# Fitting an antibody to a cupin's loops

How does a binder grip a surface made largely of loops, where charged side chains sit among exposed backbone and scattered hydrophobic groups? Every polar group it buries gives up water and needs a new partner. Our target, a cupin type-2 domain-containing protein from Alphaproteobacteria, poses this problem to an antibody Fv. All structures and binding effects here are computed, not measured.

Target: MLKPVRRLIAAHNAEGQSYIQEDRDAPNVTNTGGIDGYPWTELWAVDSVPADNSGNFDAADRPIKLQPPERGNVFRIVDIPPDTLRFGDNVDQSPDTSAVAGDDAYAAGAGSRHPGFHKTRSVDYAIILDGEIVAMMDVGETVMRAGDVLIQRGTNHAWSNRTDKACRIAFVLIDAEEL

Starting antibody: VH: EVQLQQSGPELVKPGASVKMSCKASGYTFTRFAIHWVKQKPGQGLEWIGYIDALTGITKYNEKFKGKATLTSDKSSSTAYMELSSLTSEDSAVYYCARGFLFAYWGQGTLVTVSA VL: DIVMTQSPATLSVTPGDRVSLSCRASQSISSSLHWYRQKSHESPRLLIKYASKLASGIPSRFSGSGSGSDFTLSINSVEPEDVGVYYCQNSYSDPLTFGSGTKLEIK

Folding the sequences together gives this model.
């Protein structure tokens, strides 16, 4: 189990000066798929571009949805556990999507080689922060390690963790036009 | 404990269609995909496609699009494959297999296409 | 499609022999290669996943090695029950493809 994500929020005080409004373990964490070792940490969400920086609300305090807000974006960190934890010893169980809104991403994507294939109508920036994972496409796959970056352009894909340790990935999903 | 029981052998004429079944037991049917694999006599294995038992979503090998149609019935825990416009090239044993690493297989259904 | 080439086509052995079966992919497939054994009149059985990891319930006399485009299945002491056809299978790209098989038989 990896350490909790530290989230800092910089904001404006009553005088319009910048200050650190929050510095804590990120509060919006959900273990998905009925698995204690599969936390999704929602860090921020933007409902419009240009973003609305007014108010003092926590934009990540909302039900988890796989897709980003329409015309917006979402920023999250996911600790992806070993495939055997997600899909059983033979990597053969279909994913449990009941805890995550917007499960039509699995209906929109499909793959013959792994149960986790999905796609979203978004541009995704995926940054590996810790560990190792395989990024699978319809054609081919590649191993990614800490510091590696993948740009997903609405592409069908799966994340396959073939190690015995969790892989921590930062995701920014940006709403995109349908292809 | 996990079992995939396939329907019996089929003797059919060219141009006809055949529908075979794969009945699952010993596990929660909707938690696993069912794959289908072709094996011609004395030859190797060819992947046909799969069906997600929960959603009904299918994926096909391009070679079998238009030839094979995959369906399933959650209430009976049964997956089906229909082969259309049969020719002698379709004579084979057809297997169903559970999961994406093919850990459990049915016993196979022999299809013989004979004029 | 990725072509999987297996050699030899047939291997005749004596019980207790150490044997190696070869599988070559037409392009690099990293370690996304699985091995199955099919006994006469039976369904295939998964032996090795991801080139080198034993499937559940498979005896330790089986081992797998390789990455990229060249893979080997080894049996360190063949038993009579190991008779059958061995298939390698690509899971690197759609569609999934199998090799043509290596038949293992006892002299």
């Amino acid at each position: 189990m990896l350490k909790p994500v530290r989230r800092l929020i910089a904001a404006h005080n009553a005088e319009g000066q910048s200050y650190i409004q929050e510095d804590r373990d990120a509060p919006n964490v959900t273990n998905t798929g009925g698995i204690d070792g599969y936390p999704w940490t929602e860090l921020w969400a933007v409902d419009s571009v240009p973003a609305d920086n007014s108010g003092n609300f926590d934009a990540a305090d909302r039900p988890i949805k796989l897709q980003p807000p329409e015309r917006g974006n979402v920023f999250r960190i996911v600790d992806i556990p070993p495939d055997t934890l997600r899909f059983g010893d033979n990597v053969d169980q279909s994913p449990d999507t009941s805890a995550v809104a917007g499960d039509d991403a699995y209906a929109a994507g499909a793959g013959s080689r792994h149960p986790g294939f999905h796609k979203t109508r978004s541009v995704d920036y995926a940054i590996i922060l810790d560990g190792e994972i395989v990024a699978m496409m319809d054609v081919g796959e590649t191993v990614m390690r800490a510091g590696d970056v993948l740009i997903q352009r609405g592409t069908n894909h799966a994340w396959s963790n073939r190690t015995d340790k969790a892989c921590r990935i930062a995701f920014v999903l940006i709403d995109a036009e349908e292809l | 404990e996990v079992q995939l029981q396939q329907s019996g052998p089929e003797l059919v004429k060219p141009g006809a269609s055949v529908k075979m079944s794969c009945k699952a037991s010993g596990y929660t049917f909707t938690r696993f995909a069912i794959h289908w694999v072709k094996q011609k006599p004395g030859q190797g294995l060819e992947w046909i496609g799969y069906i997600d038992a929960l959603t009904g979503i299918t994926k096909y090998n391009e070679k079998f699009k238009g030839k094979a149609t995959l369906t399933s019935d959650k209430s009976s825990s049964t997956a089906y494959m229909e082969l259309s416009s049969l020719t002698s090239e379709d004579s084979a044993v057809y297997y169903c297999a559970r999961g994406f690493l093919f850990a459990y297989w049915g016993q196979g259904t022999l299809v013989t296409v004979s004029a | 499609d990725i072509v999987m080439t297996q050699s030899p086509a047939t291997l005749s052995v004596t019980p207790g022999d150490r044997v190696s079966l070869s599988c070559r992919a037409s392009q690099s497939i990293s370690s996304s290669l699985h091995w199955y054994r099919q006994k006469s009149h039976e369904s295939p059985r998964l032996l090795i996943k991801y080139a080198s990891k034993l499937a559940s319930g498979i005896p330790s006399r089986f081992s797998g090695s390789g990455s990229g485009s060249d893979f080997t299945l080894s049996i360190n002491s063949v038993e009579p029950e190991d008779v059958g056809v061995y298939y390698c299978q690509n899971s690197y790209s759609d569609p999934l493809t199998f090799g043509s098989g290596t038949k293992l038989e006892i002299k």

Numbering runs sequentially along each chain. Antibody residues are marked heavy or light; all others belong to the target. Each mutant is built on, and compared with, the template: the best design so far.

## 1. Heavy F100Y, light Y50L

Problem: Heavy Phe100, in CDR-H3, lies against Ser112 through Pro115, while light Tyr50, in CDR-L2, rests on Arg162. Which direction does predicted binding move?

Solution: Sharply downward, with no reliable pose. A buried hydroxyl or the lost ring against arginine could be responsible.

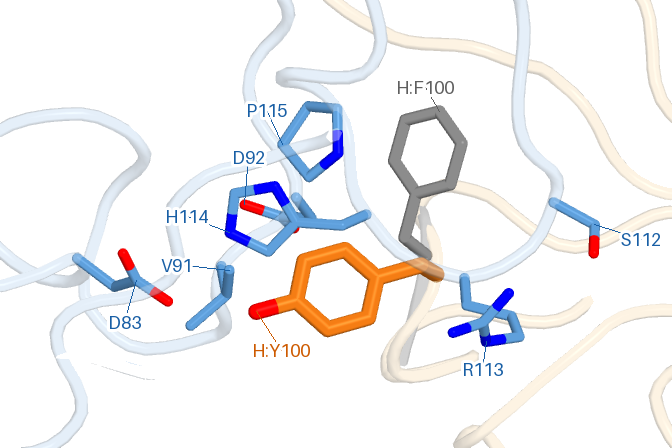
Heavy F100Y overlaid on the template's pose near Ser112 through Pro115, with the old side chain gray, the new orange and target residues blue. These views use one predicted model apiece and draw its polar contacts as dashes; only those that persist from model to model count as bonds in the text.

## 2. Heavy F100Q, heavy L101Q

Problem: Beside heavy Phe100, heavy Leu101 touches Asn90 and Val91. Quick check on two glutamines: predicted gain, loss or wash?

Solution: A large loss, and no dependable pose. Polar amides probably substitute poorly for hydrophobic packing.

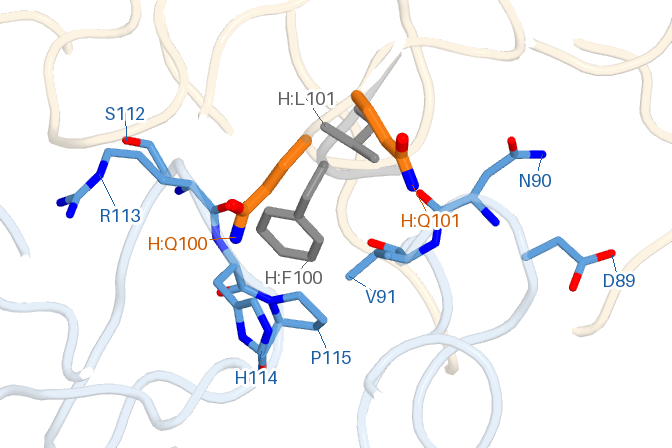
Heavy F100Q and L101Q overlaid on the template's pose near Asn90, Val91 and His114.

## 3. Heavy F100N, light D94S

Problem: Heavy Phe100 changes along with light Asp94, which hydrogen-bonds to Ser112 and pairs with Arg113 from CDR-L3. Is modelled binding up, down or flat?

Solution: Far down, with placement uncertain. Losing the ring, the salt bridge or both could explain it.

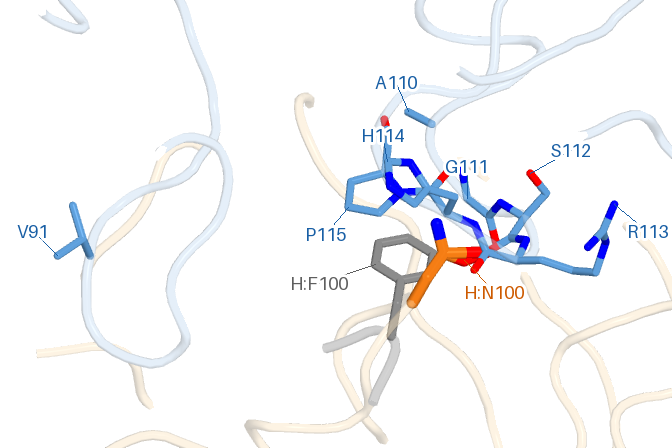
Heavy F100N near Ser112 through Pro115.

## 4. Heavy F32Y, light S91T

Problem: Heavy Phe32, in CDR-H1, contacts Asp92 and Gln93; light Ser91 meets Arg113. Would these swaps tighten or loosen the predicted grip?

Solution: Neither, likely, so the template stays. Heavy Tyr32 adds a hydrogen bond to Gln93, while light Thr91 keeps its backbone bond to Arg113 but loses the packing. The new bond may merely replace one to water.

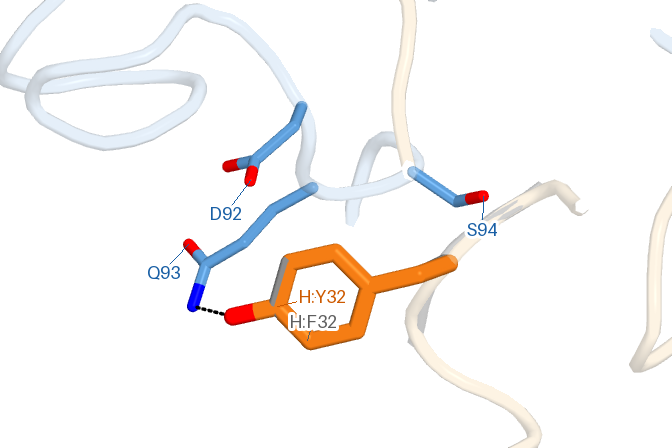
Heavy F32Y beside Asp92, Gln93 and Ser94.

## 5. Heavy L54K, heavy F102Y

Problem: Neither heavy Leu54 in CDR-H2 nor heavy Phe102 in CDR-H3 steadily touches the target. How would these swaps change the modelled interaction?

Solution: They would strengthen it, and both enter the template. Heavy Lys54 only grazes Ser98, and heavy Tyr102 has no lasting contact. The pose shifts, however: heavy Phe32 trades Asp92 and Gln93 for Pro115, heavy Ala33 reaches Gly111, and heavy Asp52 reaches Ala110. The benefit seems indirect.

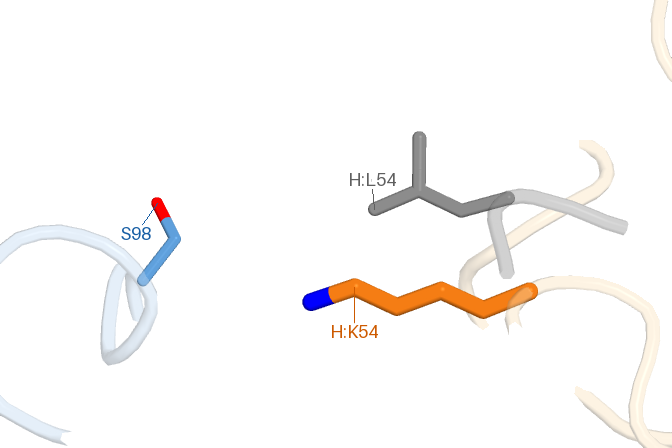
Heavy L54K near Ser98.

## 6. Light S32E, light Y92W

Problem: Light Ser32, in CDR-L1, hydrogen-bonds to Glu141. Light Tyr92 lies on Gly140 and Glu141, its backbone bonding to Arg113 and Gly140. Do these swaps affect predicted binding?

Solution: They seem to: it weakens greatly. Light Glu32 gains salt bridges to Arg113 and Arg162 but crowds the like-charged Glu141, and light Trp92 loses the Gly140 bond. Those costs may outweigh the new charge pairs.

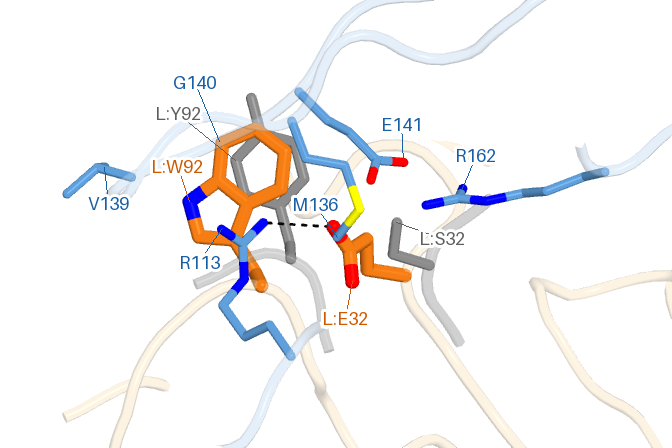
Light S32E and Y92W among Arg113, Gly140, Glu141 and Arg162.

## 7. Heavy Y104L, light S32Y

Problem: Heavy Tyr104, in CDR-H3, leans on Asp89, and light Ser32 bonds to Glu141. Which way does computed binding move?

Solution: Steeply downward, without a credible pose. A ring may not fit where serine sat, though the heavy swap could also contribute.

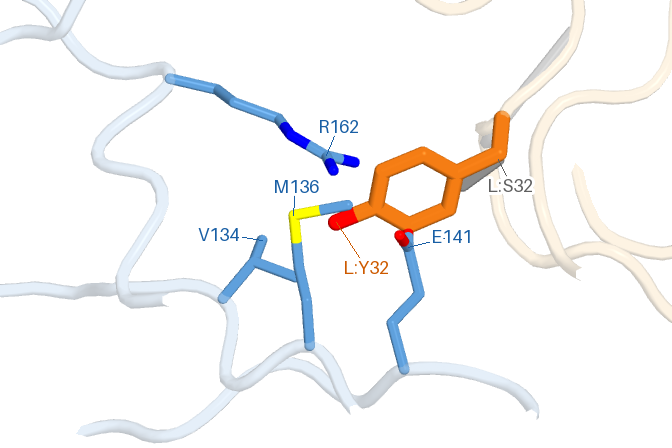
Light S32Y overlaid on the template's pose near Glu141 and Arg162.

## 8. Heavy T28D, light Y50W

Problem: Heavy Thr28, in CDR-H1, hydrogen-bonds to Asp92; light Tyr50 rests on Arg162. Predicted gain, loss or wash?

Solution: Loss. The pose shifts, and light Trp50 retains Arg162, but heavy Asp28 has no steady partner. Repulsion from Asp92 is a plausible cause.

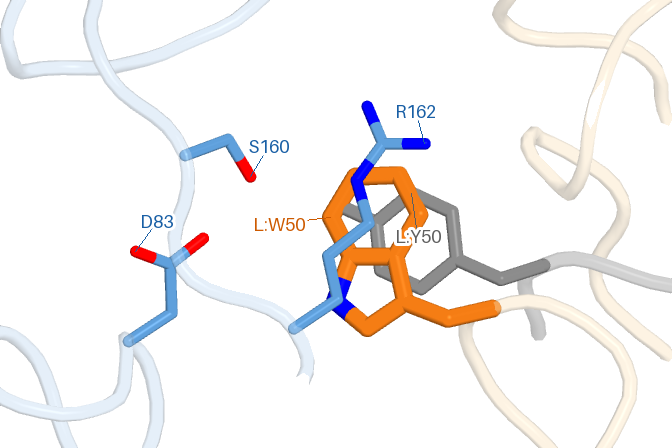
Light Y50W near Asp83, Ser160 and Arg162.

## 9. Heavy R31S, heavy F100P

Problem: Heavy Arg31, in CDR-H1, touches Gln93 and Ser94. Heavy Phe100 now nestles against Asp83, Phe87, His114 and Pro115. Up, down or flat for predicted binding?

Solution: Far down, with no trustworthy pose. Every replacement of heavy Phe100 has fared this way, suggesting that its plain ring matters, although each came with a second swap.

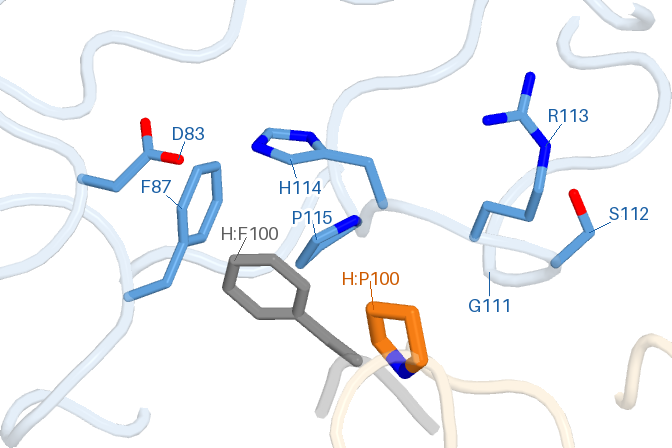
Heavy F100P near Asp83, Phe87, His114 and Pro115.

## 10. Heavy R31T, heavy Y104F

Problem: Heavy Arg31 bonds to the Gln93 backbone, and heavy Tyr104 touches Asp89. Would the modelled grip tighten or loosen?

Solution: Probably neither, and the template stands. Heavy Thr31 settles on Pro95, while heavy Phe104 only brushes Val91. Evidently the arginine is replaceable, which casts further suspicion on the previous mutant's proline.

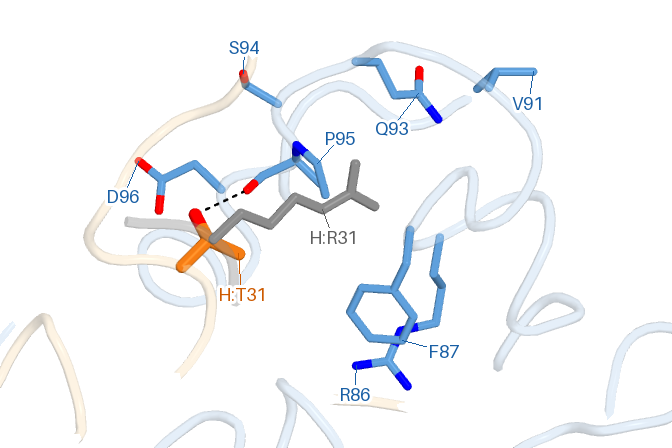
Heavy R31T near Gln93, Ser94 and Pro95.

## 11. Heavy K54L, light S93Y

Problem: Heavy Lys54 grazes Ser98; light Ser93, in CDR-L3, skims Arg113 and Asp138 through Gly140. How would the predicted interaction change?

Solution: It would weaken. Light Tyr93 meets Val139, but heavy Leu54 makes no steady contact and heavy Ala33 leaves Gly111. Reverting the lysine may undo some of the earlier gain, or tyrosine may be too bulky.

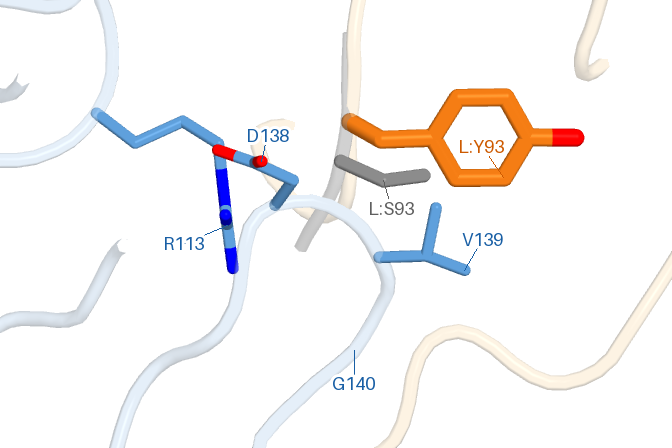
Light S93Y near Arg113, Asp138, Val139 and Gly140.

## 12. Heavy H35S, light S32K

Problem: Heavy His35, in CDR-H1, bonds to the Ser112 backbone, and light Ser32 to Glu141. Tell me whether predicted binding responds.

Solution: It appears to weaken severely, and no convincing pose emerges. Lysine could pair with Glu141, but Arg113 and Arg162 stand nearby. Shortening the histidine may also cost its hydrogen bond.

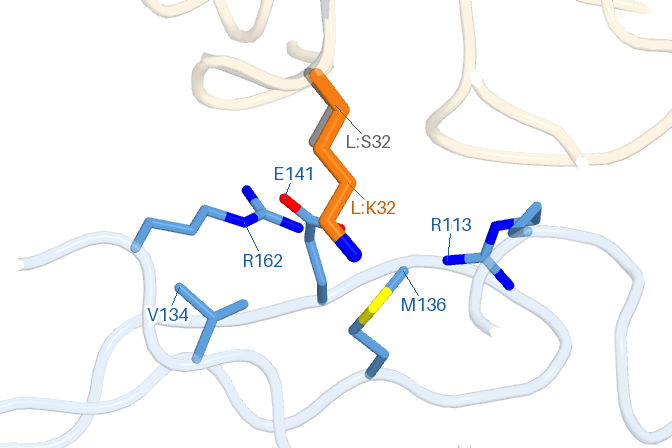
Light S32K overlaid on the template's pose near Arg113, Glu141 and Arg162.

## 13. Light Y92F, light S93Q

Problem: Light Tyr92 covers Gly140 and Glu141, while light Ser93 skims the same loop. Which direction does modelled binding move?

Solution: Upward, and both swaps join the template. Light Phe92 keeps the packing and both backbone bonds, so the hydroxyl seems dispensable. Light Gln93 reaches Val139, and light Ser32 adds a bond to Arg162. Since light Tyr93 also reached Val139, that contact alone is no guarantee.

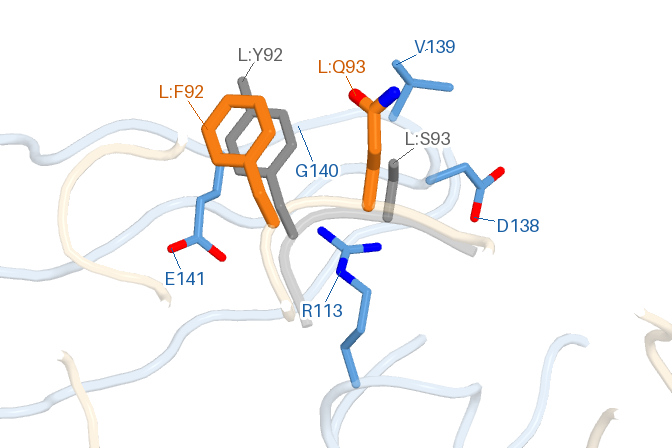
Light Y92F and S93Q beside Arg113 and Asp138 through Glu141.

## 14. Heavy Y50Q, light Q93A

Problem: Heavy Tyr50, in CDR-H2, covers Gly111 and Ser112; light Gln93 touches Val139. Is the prediction a gain, a loss or a wash?

Solution: A loss. Heavy Gln50 bonds to the Ser112 backbone but gives up Gly111, and light Ala93 falls short of Val139. One hydrogen bond apparently cannot repay the missing surface.

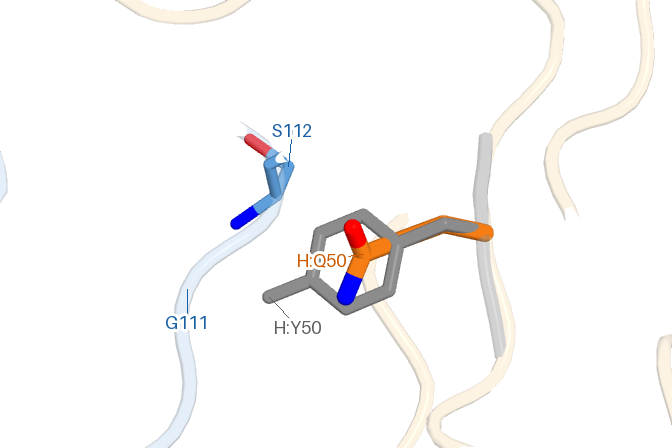
Heavy Y50Q beside Gly111 and Ser112.

## 15. Heavy Y50F, light S32R

Problem: Heavy Tyr50 lies over Gly111 and Ser112, and light Ser32 bonds to both Glu141 and Arg162. Is computed binding up, down or flat?

Solution: Far down, with the pose unresolved. The missing tyrosine hydroxyl may matter, but acidic, basic and aromatic replacements of light Ser32 have all accompanied large losses, pointing to size.

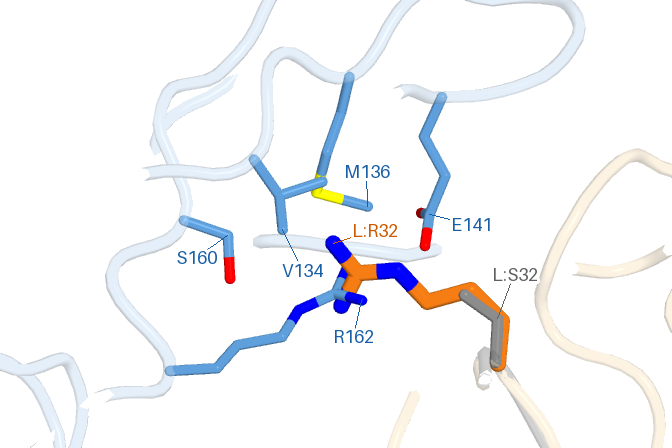
Light S32R overlaid on the template's pose near Met136, Glu141 and Arg162.

## 16. Heavy G99F, heavy A103I

Problem: Heavy Gly99 and heavy Ala103, both in CDR-H3, lack steady target contacts. Would added bulk tighten or loosen the predicted grip?

Solution: Tighten it, and both swaps are kept. Neither new residue steadily touches the target, but heavy Leu101 now presses against Asp83, Thr84 and Phe87, perhaps because its loop is better braced. Meanwhile, the bonds from light Ser32 to Arg162 and light Ser91 to Arg113 disappear.

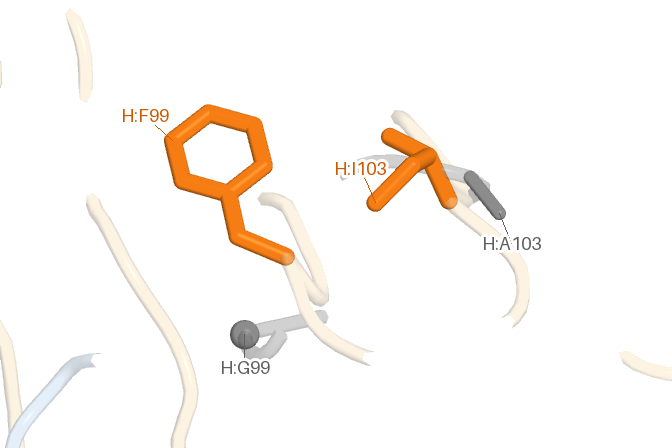
Heavy G99F and A103I, with the old binder overlaid on the new pose and no target residue close enough to draw.

## What does this target want?

The best design carries heavy L54K, G99F, F102Y and A103I with light Y92F and S93Q. It is predicted to bind far better than the start, with moderate confidence in its interface.

Final antibody: VH: EVQLQQSGPELVKPGASVKMSCKASGYTFTRFAIHWVKQKPGQGLEWIGYIDAKTGITKYNEKFKGKATLTSDKSSSTAYMELSSLTSEDSAVYYCARFFLYIYWGQGTLVTVSA VL: DIVMTQSPATLSVTPGDRVSLSCRASQSISSSLHWYRQKSHESPRLLIKYASKLASGIPSRFSGSGSGSDFTLSINSVEPEDVGVYYCQNSFQDPLTFGSGTKLEIK

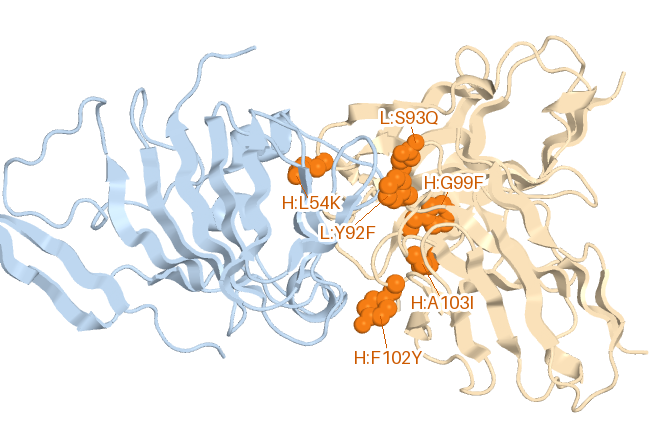
The final complex, with the target pale blue, the binder pale orange and side chains changed from the start as orange spheres.

Swaps came in pairs, so individual preferences remain inferences. The predictions favor a hydrophobic center: heavy Phe100 against Phe87, His114 and Pro115, with heavy Leu101 beside it. They also favor added bulk at heavy positions 99 and 103, which may support that center indirectly.

Around it, they favor aromatic rings: heavy Tyr50 over Gly111 and Ser112, light Tyr50 on Arg162, and light Phe92 on Gly140 and Glu141. Polar contacts complete the interface, with heavy His35 and light Asp94 holding Ser112, heavy Arg98 pairing with Asp89, and small light Ser32 bonding to Glu141. Heavy positions 31 and 32 appear more forgiving.

The predictions argue against replacing heavy Phe100, enlarging light Ser32, placing an acid beside a target acid, or trading broad packing for a single hydrogen bond.